The starting design is a nanobody, a single antibody domain of 116 residues, set against a DUF3455 domain-containing protein. The target sequence may represent one domain of that protein. Every structure and every effect on binding described here comes from computation, not from experiment.

Target sequence: MRQLTIVILGLCASVTLAGHHEAGEGEDHTSAAWQIKAYSTAAPDFIGNFATVIGSDGSVLREGSNGWVCQSANPRPVPETGWGSAHEAMAACHDGEGMKWMMGYMAGKAPVLERDTFMWMLHGDMGEDNTTAGVLNKEDAAPGQWIESGPHLMLMPKDPSSLAKYPTDFTTGAPYVMFANTPYAHLMIPVAGYYKYQPESAPK

Starting nanobody: EVQLVESGGGLVQAGGSLRLFCAASGFTLSRYFTAWLRQAPGKRREWVALISPLGLALYADSVKDRFTISRDNAKNTVSLQMNSLKPEDTAIYFCARYRGFTITLWGQGTQVTVSS

Here is the predicted structure of the unmutated complex.
Amino acid sequence: MRQLTIVILGLCASVTLAGHHEAGEGEDHTSAAWQIKAYSTAAPDFIGNFATVIGSDGSVLREGSNGWVCQSANPRPVPETGWGSAHEAMAACHDGEGMKWMMGYMAGKAPVLERDTFMWMLHGDMGEDNTTAGVLNKEDAAPGQWIESGPHLMLMPKDPSSLAKYPTDFTTGAPYVMFANTPYAHLMIPVAGYYKYQPESAPK
Amino acid sequence: EVQLVESGGGLVQAGGSLRLFCAASGFTLSRYFTAWLRQAPGKRREWVALISPLGLALYADSVKDRFTISRDNAKNTVSLQMNSLKPEDTAIYFCARYRGFTITLWGQGTQVTVSS
């Protein structure tokens, strides 16, 4: 596939490389323009501006050049009207190996990676049970283990057991292991704003 | 109308090969995560292979190195090449399309029977 930036604006149907609008403009969250902005900003600009963007329906909305892929990582069914925000989409950018991690998760299979891989989530996520993958609601989470995260980087290890020595406590501000002792164990690396959606968990 | 239609199933001797096809109509298959799943008699449906919109493939451990998922964009099909077949590969094989992380479209399935 050739490197091509295609912008579809739901408001004016124009083709432009420079006419992009902010996420939320026109309130059409199913549009390519909204999704490209929402998902590509899940990483720093030096990654997201050049990444491939996959829409929530699995379609390639923009071909990138740097091997990174940005998309919604929310495991819930996509709303008919699209995600309410980049945060709700759980927008993520991953290096190419990260696709294998996501595909393992989708298949309910332990990911098989050739190297450690990284994912950026600068919009955070709607919340997870820190101990258990696939818990979609706070009321179903283990007591005290629900975390609705803000901006962070994640390390997805080739060998999940390599993380066994790191803490699992998300209330310290330091990196911690989510889904410890599962095939999906990964290191959460908080950055500025990590606790904005759950300030009670911050190490005040 | 949006649909997936599987074909290519049949009876084959152990050690043999078979190629399954999944034809998509009403949408462009290459834009989606697409999977093959299978269901043996009396068992739960299990995942077999997955292909991303970018062409990256993932396989169940039980079929790795024997099965190959691939896509023919000109024909709007995804296929599953099955080599070194074993009796435990006997199942109904289903093609499925994801939307996000959820399967939203299934084919009706094609029977594969591997005799020993």

Residues are numbered sequentially along each chain, not by an antibody scheme. The nanobody lies against a target helix that displays M99, M103 and M106, meeting it with F33 from CDR1, L50, S52, L56 and L58 from CDR2, and Y98 and F101 from CDR3. Just past the helix, the target's K109 forms a salt bridge with the binder's framework residue D61. The binder's R31, Y32, R99 and G100 face the target loop from S56 to S59, while R99 and F101 also reach a second target loop, from A73 to V78.

Each variant is built on the best design so far, the incumbent, and is compared with it.

## Position 57 in CDR2

What happens when a small CDR2 residue grows a little, in A57→T? Computed binding goes down sharply. The binder's alanine only grazes the target's M103, and with threonine the complex cannot be modelled with confidence. Threonine branches close to the backbone and can influence a loop's shape, but such a marginal contact does not explain so large an effect. The starting design remains the incumbent.

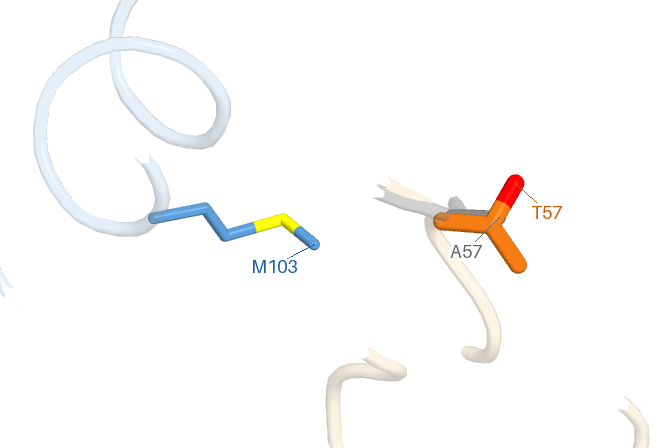
The binder's A57→T is shown beside target M103, with the old side chain in gray, the new one in orange and target residues in blue. Here and below, any dashes link polar atoms that lie close in one sampled model; a bond that most other predictions lack is treated as absent in the text.

## Position 56 in CDR2

How does the design respond to a negative charge in CDR2, through L56→E? It is predicted to bind more tightly, and this variant becomes the incumbent. The leucine rests against the target's M99, K100 and M103. Glutamate keeps the methionine contacts, presumably through the nonpolar stem of its side chain, while the binder's L54 trades target T52 for M99.

A salt bridge to the target's K100 would be a tempting explanation, but none appears, and that contact is actually lost. The position may simply suit a side chain with a nonpolar base and a water-friendly tip.

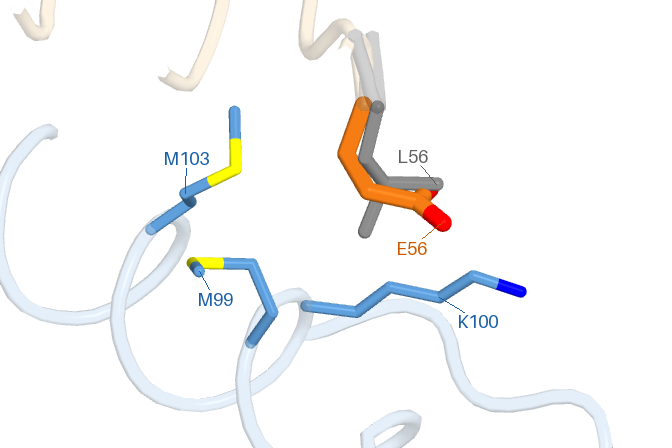
The binder's L56→E is shown with target M99, K100 and M103.

## Position 54 in CDR2

And what of a positive charge nearby, with L54→R? This variant is predicted to bind much more weakly and is set aside. The binder's leucine sits on a nonpolar patch made by the target's strand residues I54 and V69 and its helix residue M99. With arginine, no reliable binding arrangement emerges. The likely reason is that a long, charged group would have to give up water in a place that offers little in return.

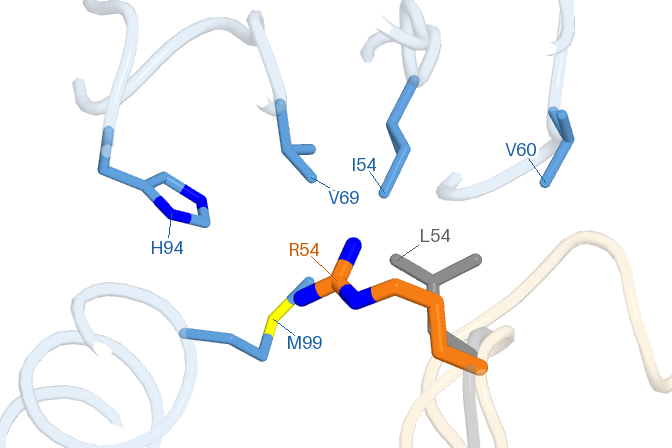
The binder's L54→R, with the variant laid onto the earlier design's pose, is shown with target I54, V60, V69, H94 and M99.

## Positions 31, 59 and 100

What follows from one mutation in each CDR, R31→K/Y59→F/G100→L? Computed binding falls steeply, so the incumbent stands. At binder position 31, the backbone hydrogen bond moves from target S59 to V60. Position 59 loses its faint contact with target K109. Leucine at position 100 lies against target M102 and M106, but the backbone hydrogen bond that glycine makes to target S56 is gone.

The binder's R99 also shifts, bonding to the backbone of target S56 instead of V78. This suggests a rearranged CDR3, although none of the three mutations can be blamed alone.

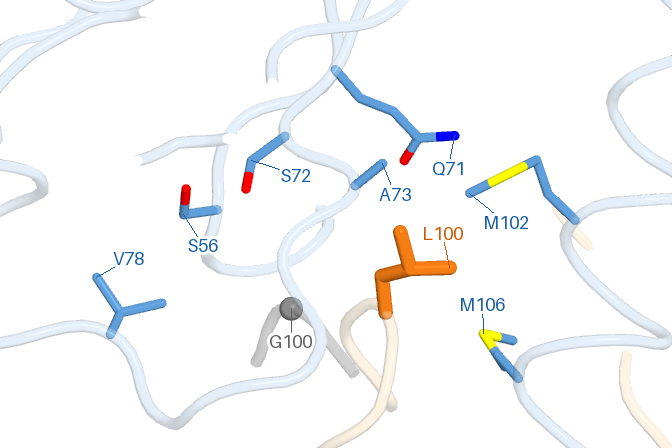
The binder's G100→L is shown with target residues including S56, V78, M102 and M106.

## Position 99 in CDR3

What does reversing a CDR3 charge do, in R99→D? The prediction is far weaker binding, and the mutation is dropped. The binder's arginine touches target D57 and V78 and donates a hydrogen bond to the V78 backbone. Aspartate is left touching only target P77. It is shorter, cannot donate such a bond through its side chain, and may be repelled by the target's D57.

The effects spread along the interface: the binder's F33 loses target M103, and its S52 and L54 lose target M99.

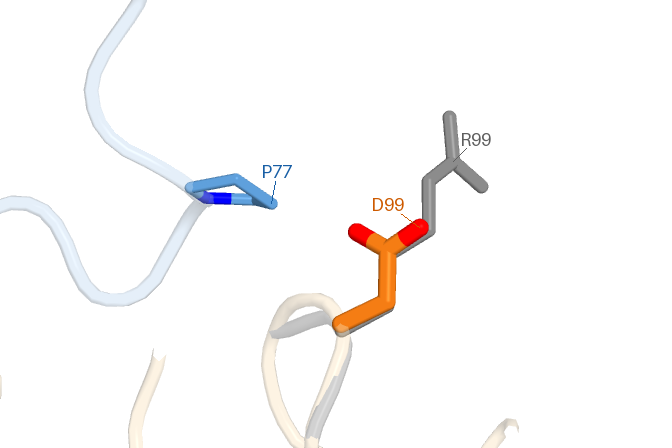
The binder's R99→D, with the old binder laid onto the new pose, is shown with target P77.

## Valine at position 99

How does an uncharged residue fare in the same place, with R99→V? Computed binding goes down, though by less than with aspartate, and the binder keeps its arginine. Valine preserves the contacts with target D57 and V78 but loses the hydrogen bond to the V78 backbone. Taken together, the two substitutions suggest that filling the space supplies part of arginine's value and that hydrogen bonding supplies more.

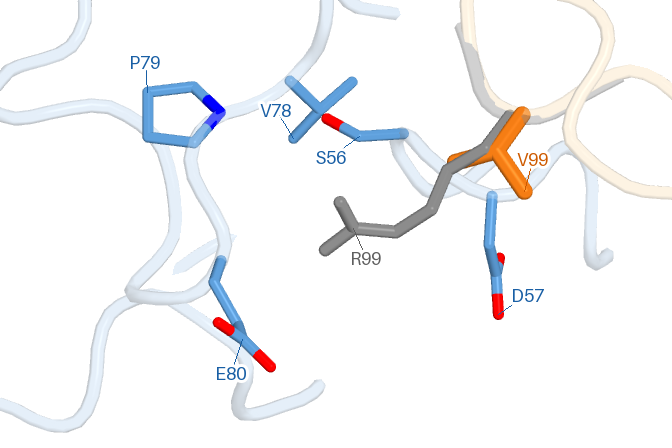
The binder's R99→V is shown with target S56, D57, V78, P79 and E80.

## Positions 31, 57 and 101

What comes of R31→T/A57→T/F101→M, again spread over all the CDRs? The combination is predicted to bind more tightly and takes over as the incumbent. The binder's T31 stays against target S59 without the earlier backbone hydrogen bond, and its T57 only brushes target M103. Methionine at position 101 keeps phenylalanine's contacts with target A73, P75, M102, Y105 and M106, giving up N74. The binder's R99 loses touch with target D57.

A flexible methionine may fit well between the target's loop and helix, but the gain cannot be assigned to one mutation. A57→T, so costly alone in the starting design, is carried forward here, which shows how much a mutation's predicted effect can depend on its surroundings.

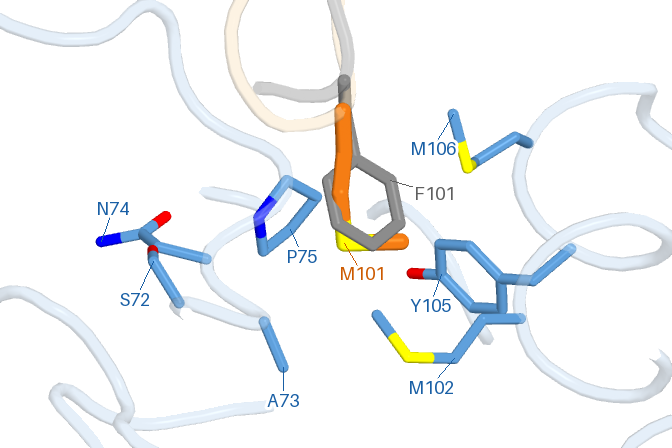
The binder's F101→M is shown with target residues including A73, N74, P75, M102, Y105 and M106.

## Positions 31, 32 and 98

What if three side chains become smaller at once, in T31→S/Y32→H/Y98→L? Predicted binding weakens greatly, and the incumbent is unchanged. Beforehand, the binder's T31 touches target S59, Y32 touches target D57, and Y98 lies against target M106. Afterwards, the variant has no dependable placement on the target. Trimming several supports together may leave too little contact surface, but the individual effects cannot be separated.

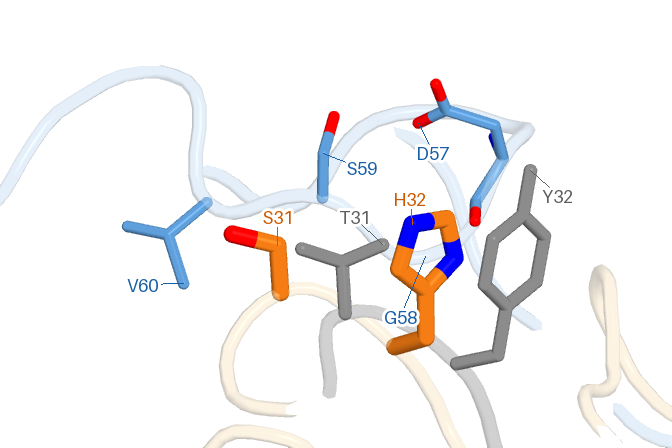
The binder's T31→S/Y32→H is shown with target D57, G58, S59 and V60.

## Positions 31, 51 and 54

How about the chemically modest set T31→A/I51→L/L54→I? Computed binding drops a long way, and none of these mutations is kept. The binder's A31 gains a backbone hydrogen bond to target S59, position 51 still just skims target M103, and R99 regains target D57. Isoleucine at binder position 54, however, leaves the target's I54 and V69 and touches M99 instead.

Isoleucine has the same atoms as leucine but branches nearer the backbone, so it may not reach the strands in the same way. That is a plausible cause, though this variant does not isolate it.

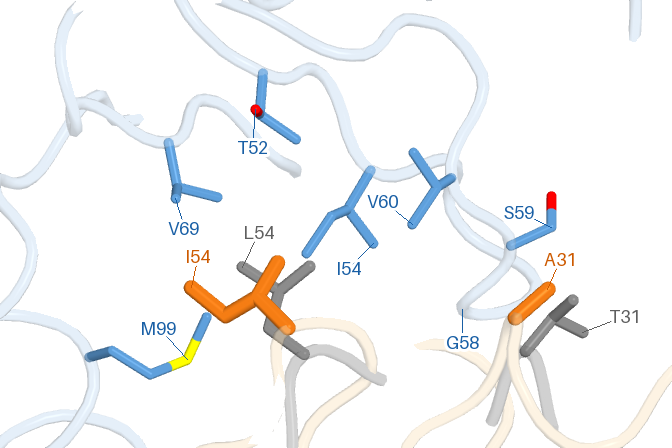
The binder's L54→I/T31→A is shown with target residues including I54, S59, V69 and M99.

## Position 100 in CDR3

What is the effect of giving the CDR3 glycine a polar side chain, in G100→Q? The variant is predicted to bind far more weakly and is discarded. Glutamine touches target S56 and S72 and forms a hydrogen bond to S72, but glycine's backbone bond to S56 disappears. The binder's R99 also loses its bond to target V78, and its L54 slips off target I54.

The same CDR3 hydrogen bonds vanish in the variant containing G100→L. Glycine probably lets this loop approach the target in a way that larger residues obstruct.

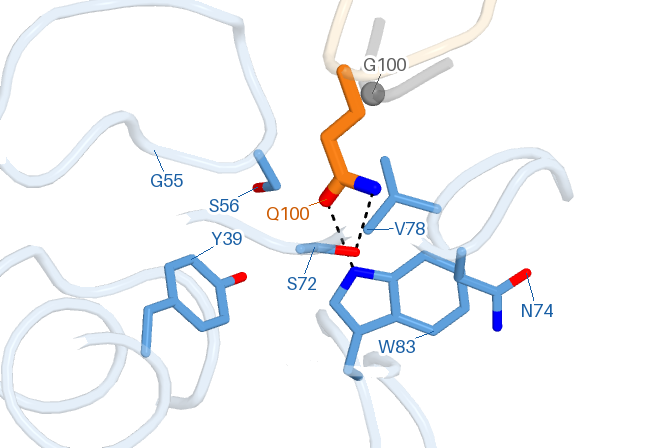
The binder's G100→Q is shown with target residues including S56, S72, N74 and V78.

## Position 98 in CDR3

What changes when a hydroxyl group is removed by Y98→F? Computed binding stays about level, so the incumbent keeps its tyrosine. Both binder residues lie against the target's M106. Aromatic rings pair well with methionine, and the ring appears to provide this contact with little help from the hydroxyl.

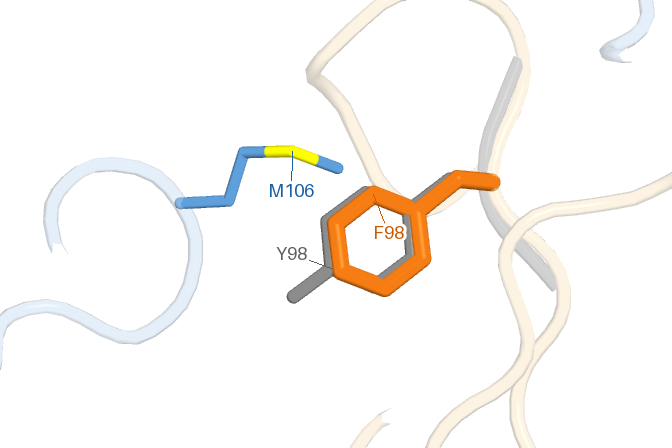
The binder's Y98→F is shown with target M106.

## Glycine at position 54

What happens when a CDR2 side chain is removed entirely, in L54→G? Computed binding goes down heavily, and the leucine stays. In the incumbent it covers the target's I54 and V69, whereas the glycine variant yields no trustworthy model of the complex. Glycine offers nothing to cover this patch and may also loosen the loop. Since both arginine and glycine fare badly, excess bulk or charge cannot be the whole explanation at this position.

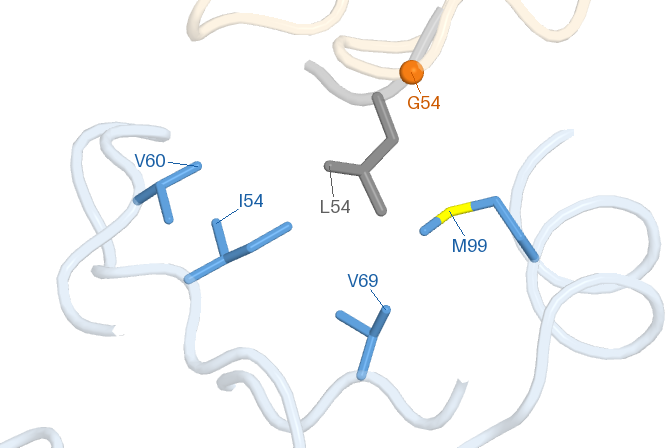
The binder's L54→G is shown with target I54, V60, V69 and M99.

## Serine at position 54

What about a small polar residue there, with L54→S? This too is predicted to bind much more weakly and is not retained. Serine makes no lasting contact with the target, leaving target I54 and V69 without their leucine partner. Elsewhere, the binder's R99 picks up target D57 but loses its hydrogen bond to target V78. All the replacements tried at position 54 are consistent with a need for leucine's nonpolar surface and reach.

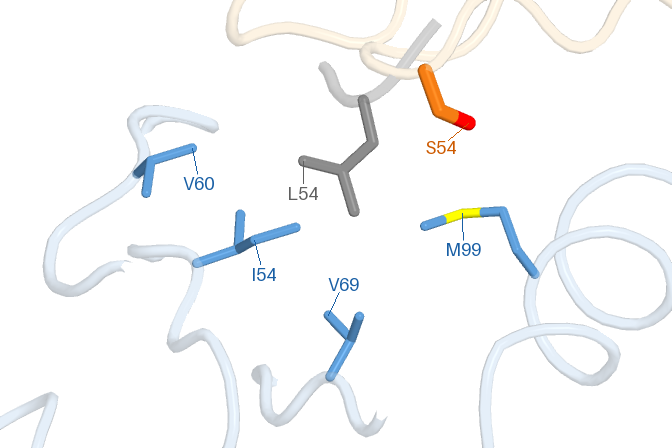
The binder's L54→S is shown with target I54, V60, V69 and M99.

## Methionine at position 57

How does a longer, nonpolar side chain in CDR2 perform, in T57→M? Predicted binding is essentially unchanged, and the incumbent retains threonine. Despite its length, the binder's methionine makes the same glancing contact with target M103. Extra nonpolar surface probably helps only when it is directed toward the target.

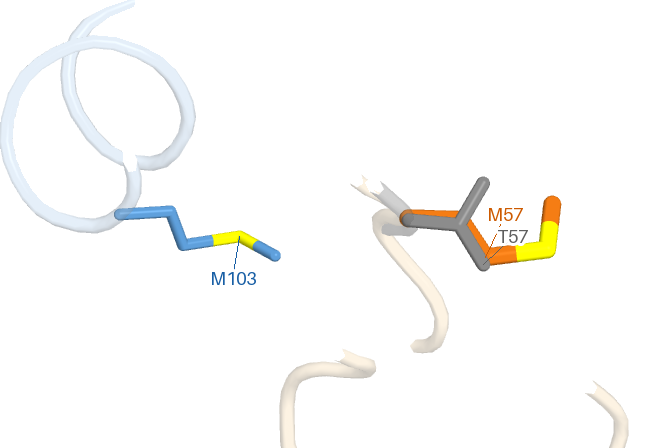
The binder's T57→M is shown with target M103.

## Position 32 in CDR1

What results from exchanging a CDR1 ring for a positive charge, in Y32→R? Computed binding goes up, making this variant the incumbent. The binder's tyrosine merely rests against target D57. Arginine keeps that contact and adds a salt bridge to the aspartate and a hydrogen bond to its backbone. The binder's R99 also gains a bond to the backbone of target P79, while F33 loses target M103.

Unlike arginine at binder position 54, this one has an acidic partner within reach, which probably accounts for the gain.

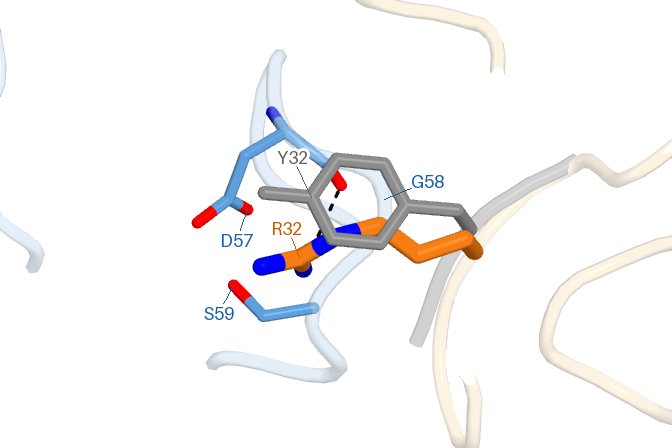
The binder's Y32→R is shown with target D57, G58 and S59.

## Position 51 in CDR2

What does a polar ring do in place of a nonpolar residue, in I51→H? Computed binding hardly moves, and the incumbent keeps isoleucine. Either binder residue has only a faint contact with target M103, suggesting that this side chain contributes little directly to the interface.

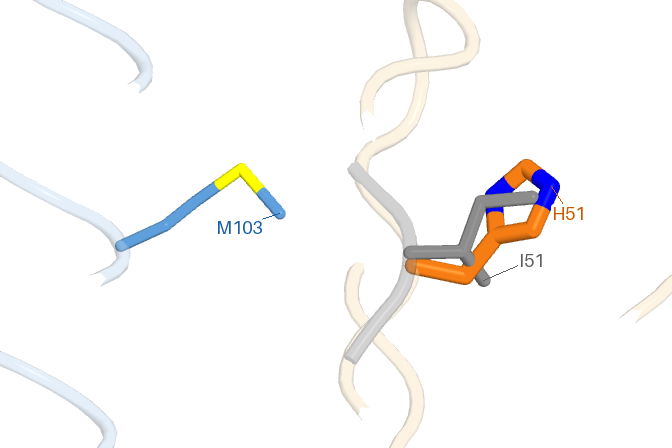
The binder's I51→H is shown with target M103.

## The resulting design

The best design overall carries R31→T/Y32→R/L56→E/A57→T/F101→M. It is predicted to bind far more tightly than the starting nanobody, and its interface is modelled with confidence.

Final nanobody: EVQLVESGGGLVQAGGSLRLFCAASGFTLSTRFTAWLRQAPGKRREWVALISPLGETLYADSVKDRFTISRDNAKNTVSLQMNSLKPEDTAIYFCARYRGMTITLWGQGTQVTVSS

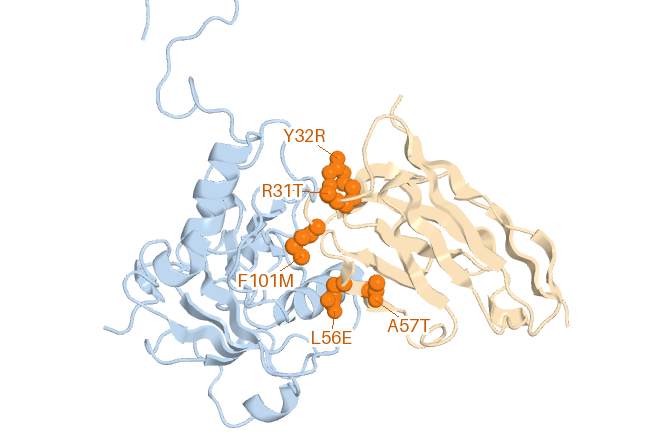
The whole final complex is shown with the target in pale blue, the binder in pale orange and the side chains that differ from the start as orange spheres.

## What this target wants

The predictions favor broad, largely nonpolar coverage of the target's methionine-rich helix. The binder's F33, L50, S52, L58 and M101 provide it, along with an aromatic ring at position 98, either tyrosine or phenylalanine. Glutamate is preferred to leucine at binder position 56. The framework's W47 and D61 hold the end of the helix and target K109. Leucine at binder position 54, covering the target's I54 and V69, is favored over every replacement tried.

Against the target's loops, the predictions favor polar partners: arginine at binder position 32 for target D57, arginine at 99 for the backbone of target V78 and P79, and glycine at 100 for a backbone bond to target S56. They argue against charged or small residues at binder position 54, an acid or valine at 99, and bulky side chains at 100. Binder positions 51 and 57 offer little direct contact, but the differing results with threonine at 57 show that even a peripheral mutation needs checking in the design that will carry it.